The target was a cytidine deaminase-like superfamily protein from Imitervirales.

Target sequence: MNSSPKQENVPSWDEYFLNIAKEVSVRSIDPSTKHGCVLVDQDNRIIATGYNGPVSGIPHELIDFTRPNKYTWMCHAEQNALCFARCDLRGATAYITGRPCAPCFRQMLQSGITRIVYGSVNSVCISDYDAKACDMMAQSKGVTMVKYDV

Starting binder sequence: GERPQSTTLIVRHRGRVIEVTVNFPVRDGEPESVARLRAALKALGDIGLIPDYRPPKNAAEAKAALRAFAARRGRDADELYRQIMRGELDL

Modelled complex:
């Protein structure tokens, strides 16, 4: 069992779902950075996906895509995935193309997510304070953080 | 009692760099080396490198788990232990 060919020819679950998050991000219309998120249950079934973009149904001609104004209009990939989930997220894993910001991080923890796996697509600089607060929240809740260099 | 503690392990595996931070309780009076080893084993389980991972109950179980992990990979358990104590693991 442990020496099966499966391990040598098949990506790990983390790599598999990070690759899916990257493909999800391709749908983003953000002119600068595209992000994707995949929420996965404890049986490795996809619960929901999301990519960064404006609220669904808003005509794009109303949206100001210039910086910094575009940020008012855009939902983060994680935020969208959380909003689209239709089942219990307690114990789920979030796979994200880049490091989550503090607001998205809080929302994932509040939903009951216990593993956050992210890649190296950079987006917004996180302040030292926000980084430390997120670390303390993860420590308090027993959340595992995994960063891949992809 | 117990208290939460963060442990970060940097794992190099199949050309990837994986930074794993685990947060779980450390027991009162537990030697730091045993806590680090338990954290490293949990980190390896969390990224799928110990598919039948079970939390070790004591230092002897933790050391046995590391020896088994090393044996499956044709590696020297003492070398991997020293890497874990440095917060790193090159697989």

All structures were computed, and every effect on binding was inferred from those models rather than measured.

## Mutant 1

The substitutions Q5R, V17K and V20K, made in the starting binder, caused a large fall in predicted affinity. No reliable complex could be modelled. In the template, Q5 had grazed target Q139, while on the binder's second strand V17 had hydrogen-bonded through its backbone to target D149 and V20 had rested against target V146. A charged lysine was probably a poor partner for that nonpolar valine, although any of the substitutions could have contributed.

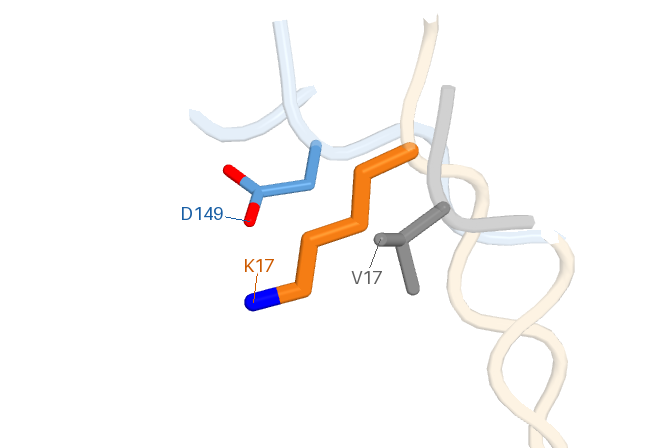
V17K is shown beside target D149, with the old side chain in gray, the new one in orange and the target in blue. Dashes in these pictures mark polar contacts in a single prediction; only those that persist from model to model count as bonds in the text.

## Mutant 2

With R14A, R16I and E19I, predicted binding was weaker. R16, on the second strand, had formed a salt bridge with target E15 and lain against target V150, whereas I16 only brushed target E15 and Y148. Neighboring V17 lost part of its contact with target D149, and A14 gave up the loop's faint contacts with target E8 and V10. I19 kept the backbone bond to target K147 and added packing there, which apparently did not offset the lost ion pair.

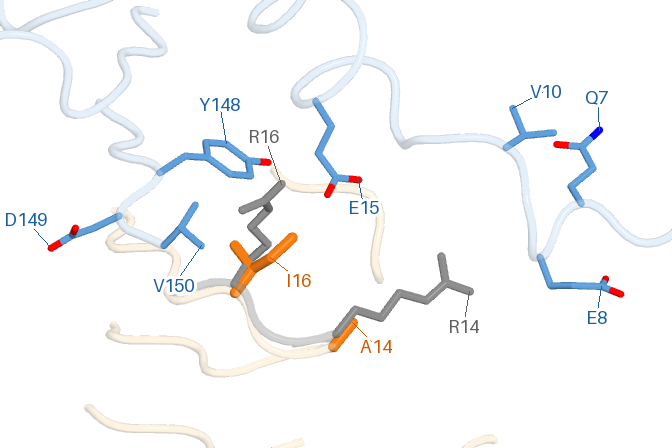
R16I and R14A are shown with target E8, V10, E15, Y148 and V150.

## Mutant 3

Combining R14L, R16L and N23H lowered predicted affinity sharply and left the binder's placement uncertain. Leucine could not reproduce the salt bridge from R16 to target E15. N23, farther along the same strand, had nestled against target A138, Q139 and G142 while hydrogen-bonding to the backbone of target V143, a fit that a histidine ring may not have matched.

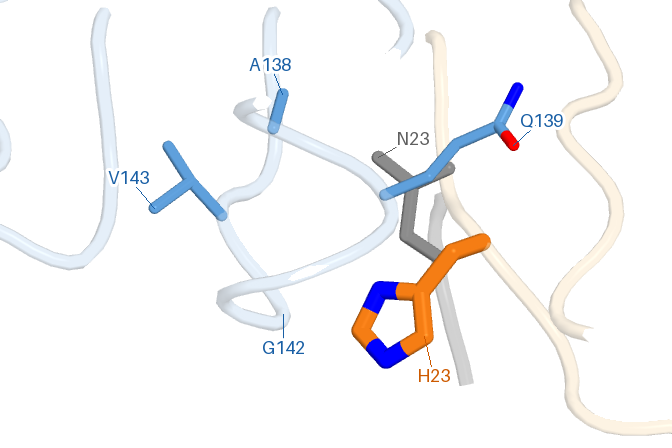
N23H is shown with target A138, Q139, G142 and V143.

## Mutant 4

P4A and D46N left predicted affinity essentially unchanged, and the starting design remained the template. D46, in the first helix, had bonded through its backbone to target R115 and had also hydrogen-bonded to target T144. N46 kept the backbone bond, lay against both residues and moved its side-chain bond to R115. A4, on the first strand, gained a backbone bond to target Q139. A negative charge at position 46 therefore seemed dispensable.

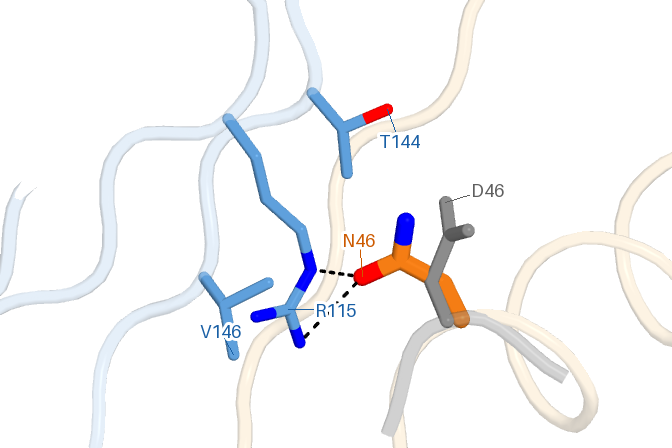
D46N is shown with target R115, T144 and V146.

## Mutant 5

R14A, V17T and P51Y made predicted binding much weaker. T17 retained the contacts of valine with target D149, as might be expected of a similarly shaped residue bonding through its backbone. In the binder's loops, A14 lost marginal contacts with target E8 and V10, and Y51 just reached target Q7. These small differences did not explain so large a loss.

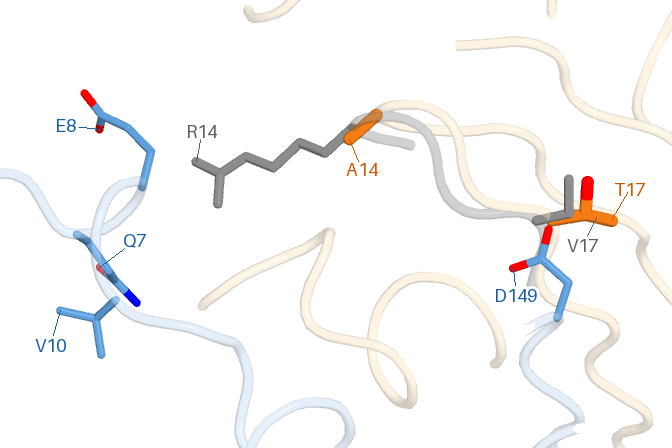
V17T and R14A are shown with target Q7, E8, V10 and D149.

## Mutant 6

When R27P and D46S were introduced, predicted affinity rose, and this mutant became the template. S46 gave up the contacts of aspartate with target T144 but engaged target R115 through both backbone and side chain. Binder P4 also settled against target Q139. A small hydroxyl side chain may have suited the space beside R115 better than a carboxylate. Position 27 made no lasting target contact before or after, but proline could have helped by stiffening the chain, so the gain could not be assigned to serine alone.

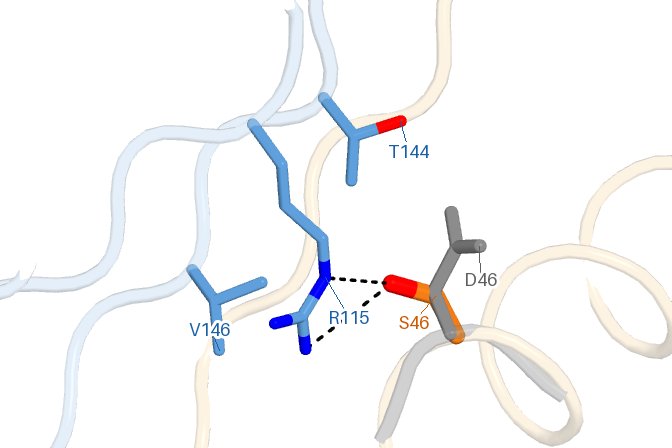
D46S is shown with target R115, T144 and V146.

## Mutant 7

Adding P4R and E19P to the new template produced a steep drop in predicted affinity, with no dependable model of the complex. E19 had paired backbone to backbone with target K147. Proline lacks an amide hydrogen and fits poorly within a paired strand, making it the likelier cause, although P4R also replaced a residue that had rested on target Q139.

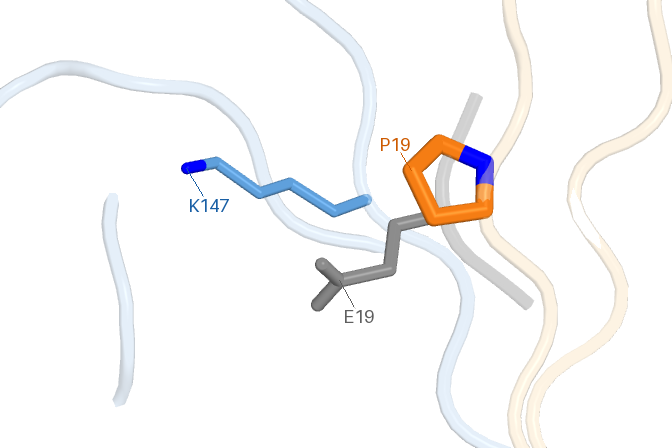
E19P is shown with target K147.

## Mutant 8

E2V, I10T and N23W weakened predicted binding. Positions 2 and 10, on the first strand, had no persistent target contact in either form. W23 still lay against target Q139 and G142 but lost the packing with target A138 and the hydrogen bond to the backbone of target V143. Binder P4 also slipped off Q139. The large indole ring apparently could not sit where the compact amide had.

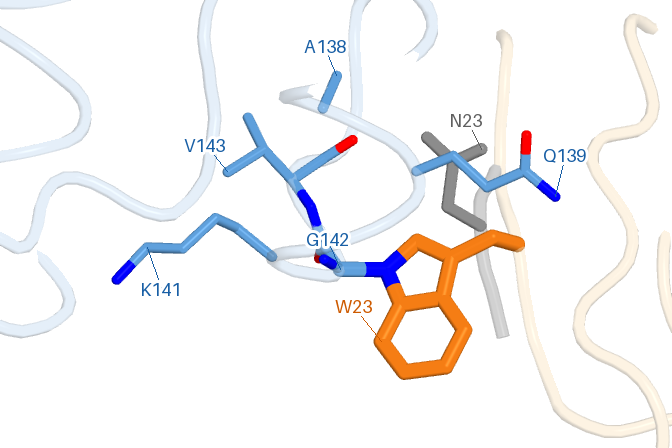
N23W is shown with target A138, Q139, K141, G142 and V143.

## Mutant 9

For the pair R16Q and V20Q, predicted binding was far weaker, and no trustworthy binding arrangement emerged. Glutamine removed the charge that had paired with target E15 and put a polar amide where V20 had met target V146. The mutant probably sacrificed an ionic and a hydrophobic contact together.

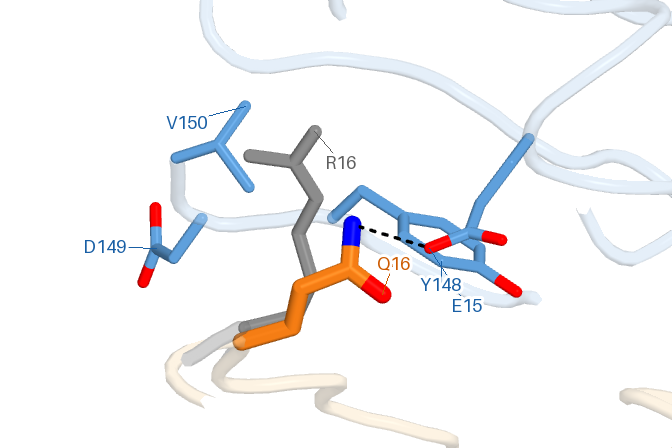
R16Q is shown with target E15, Y148, D149 and V150.

## Mutant 10

I18E, V20W and S46D brought a large fall in predicted affinity. I18, on the second strand, had rested on target Y148. E18 kept that contact but placed its negative charge near target D14, where repulsion was likely. W20 still met target V146, while D46 lost the bonds to target R115 and only skimmed target T144.

The neighboring contacts shifted too. Binder R16 left target V150 and gained a salt bridge with target D149, V17 loosened its hold on D149, and R14 reached target Q7 and E8. These new contacts evidently did not compensate.

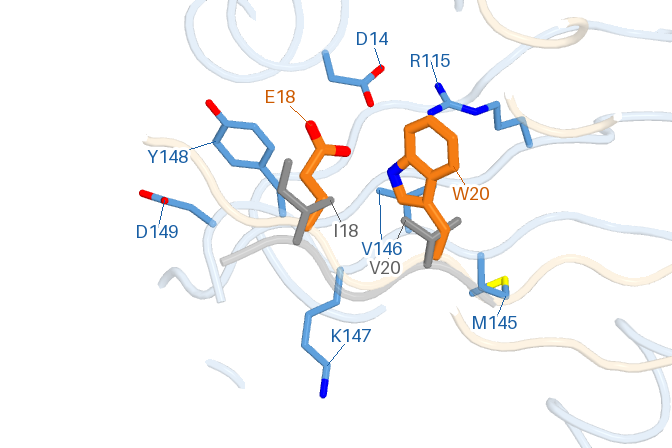
I18E and V20W are shown with target D14, V146 and Y148.

## Mutant 11

After I18L and N23F were made, predicted affinity fell steeply. L18 still lay against target Y148. F23 touched target A138 and Q139 but lost target G142 and, having no polar group on its side chain, the bond to target V143. Binder S46 also lost its side-chain bond to target R115. The lost hydrogen bonds offered the clearest explanation, though leucine also favors a strand less than isoleucine does.

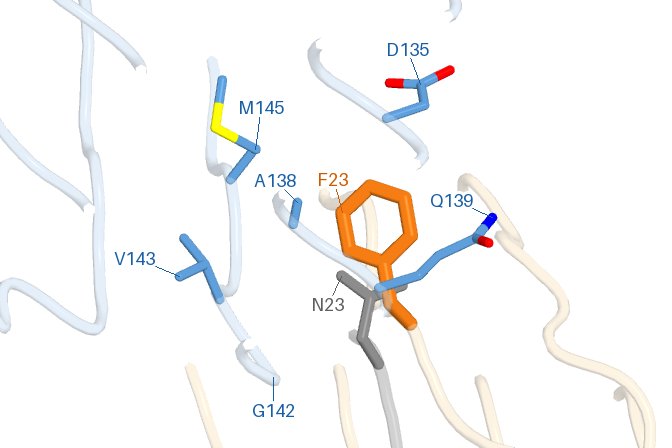
N23F is shown with target A138, Q139, G142 and V143.

## Mutant 12

P4W with R16H gave weaker predicted binding. W4 kept the contact with target Q139 and extended to target G142. H16 lay against target E15 and Y148 rather than V150, and an ordinary hydrogen bond to E15 replaced the salt bridge. Histidine is shorter than arginine and mostly uncharged at neutral pH, so it was probably a poorer partner for the glutamate.

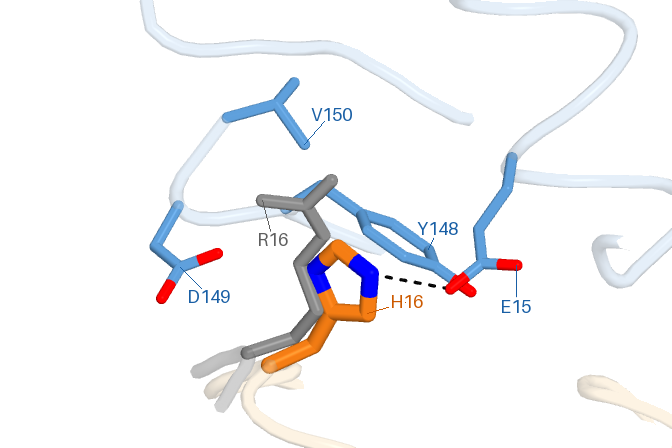
R16H is shown with target E15, Y148, D149 and V150.

## Mutant 13

Q5E, G29D and R54K had no appreciable effect on predicted affinity, and mutant 6 stayed the template. E5 grazed target Q139 just as glutamine had, and loop positions 29 and 54 remained without stable target contacts. These peripheral sites appeared to tolerate the changes, including the added negative charge.

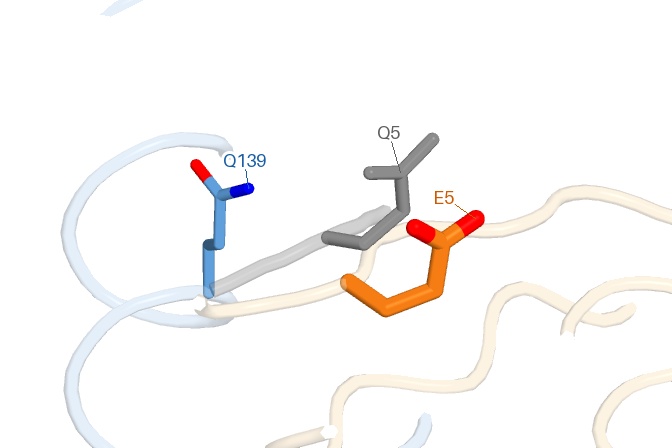
Q5E is shown with target Q139.

## Mutant 14

The combination of V17A and T21L left predicted binding much weaker. A17 preserved the contacts with target D149, and L21 kept the backbone pairing with target M145 while adding packing there. Nearby, binder N23 lost its packing against target A138 and G142, though it gained a bond to the A138 backbone. The contacts accounted poorly for the size of the fall. Both substitutions removed beta-branched residues, which may have helped keep the strand extended.

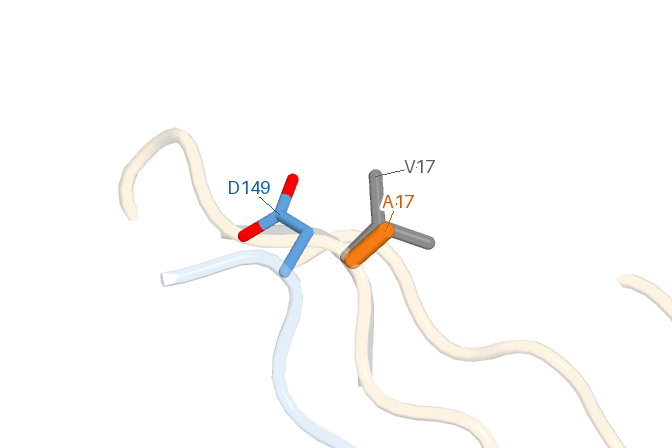
V17A is shown with target D149.

## Mutant 15

With Q5E, N23W and A60E, predicted affinity fell. E5 again brushed target Q139, and position 60, in the second helix, stayed clear of the target. As in mutant 8, W23 lost target A138 and the bond to target V143, and binder P4 left Q139. The same losses in different backgrounds pointed to tryptophan as the cause, especially since Q5E had been tolerated in mutant 13.

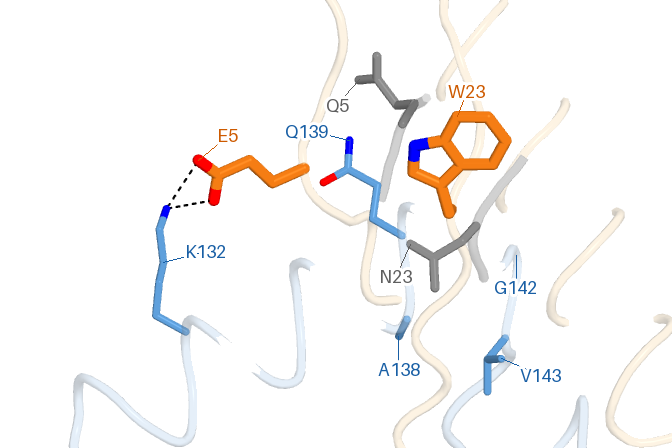
N23W and Q5E are shown with target A138, Q139, G142 and V143.

## Mutant 16

I18T and N23K reduced predicted affinity greatly, and the binder could not be placed with confidence. Threonine offered less nonpolar surface to target Y148 than isoleucine had. Lysine, long and charged, was unlikely to reproduce the close fit of asparagine beside the backbone of target V143. Their separate effects could not be distinguished.

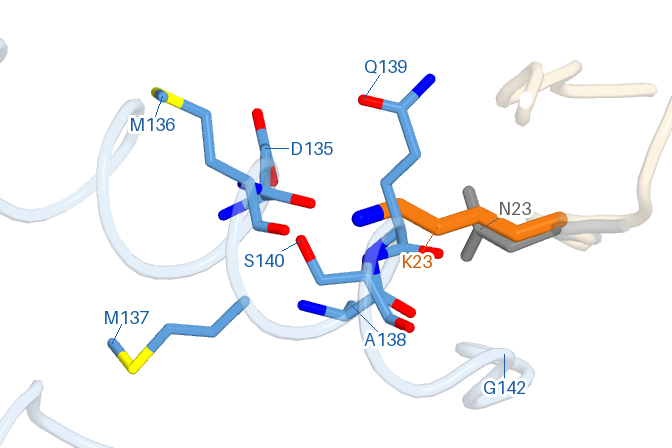
N23K, overlaid on the template's pose, is shown with target A138, Q139 and G142.

## Mutant 17

T7H, E32P and K42A made predicted binding stronger, and all were carried into the new template. Position 7, on the first strand, and positions 32 and 42, in the first helix, made no lasting target contact before or after. The visible gain was a hydrogen bond from binder S6, next to H7, to target Q139. The effect was presumably indirect, perhaps a subtle adjustment of the fold, and no single substitution could be credited.

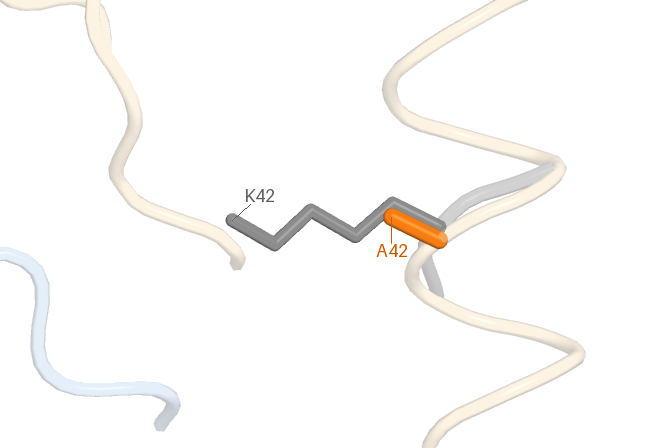
K42A is shown with no target residue near enough to be drawn.

## Mutant 18

On this template, Q5D, E19L and S46D caused a large fall in predicted affinity. D5 still grazed target Q139, and L19 kept the backbone pairing with target K147. D46 formed a salt bridge with target R115 in place of the hydrogen bonds made by S46. Elsewhere in the binder, P4 left Q139, S6 touched that residue without bonding to it, and R16 left target V150. An ion pair at position 46 apparently could not make up for these scattered losses.

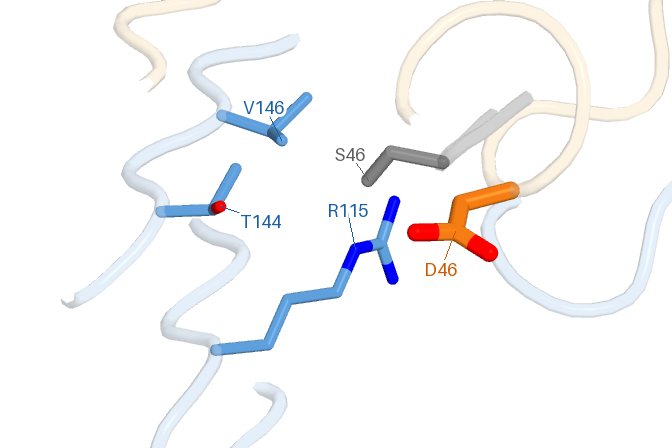
S46D is shown with target R115, T144 and V146.

## The resulting design

Mutant 17 was the best design overall. It carried T7H, R27P, E32P, K42A and D46S, and its predicted binding was far stronger than that of the starting design, with a confidently modelled interface.

Final binder sequence: GERPQSHTLIVRHRGRVIEVTVNFPVPDGEPPSVARLRAALAALGSIGLIPDYRPPKNAAEAKAALRAFAARRGRDADELYRQIMRGELDL

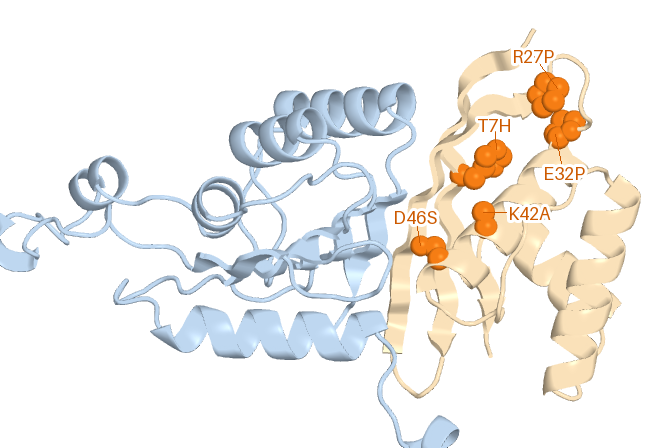
The final complex is shown with the target in pale blue, the binder in pale orange and the substituted side chains as orange spheres.

## What the predictions favored

The predictions favored a binder strand running alongside the target's last strand, with the backbones of V17, E19 and T21 paired to target D149, K147 and M145. Along it, they preferred arginine at 16 for target E15, and branched nonpolar side chains at 18 and 20 for target Y148 and V146, with binder I47 also covering V146. At 23 they favored asparagine, compact enough to fit against target A138, Q139 and G142 while bonding to the V143 backbone. Flanking support came from small, neutral S46 at target R115 and from P4 and S6 at target Q139.

Because substitutions were always made in combination, the cautions for individual positions remained inferences. The predictions argued against losing the positive charge at 16, against polar or charged residues at 18 and 20, especially an acid near target D14, and against proline in the paired segment. They also disfavored tryptophan at 20, aromatic residues or lysine at 23, and a return to aspartate at 46. On the whole, they favored keeping the side chains of the paired segment intact and making changes around it.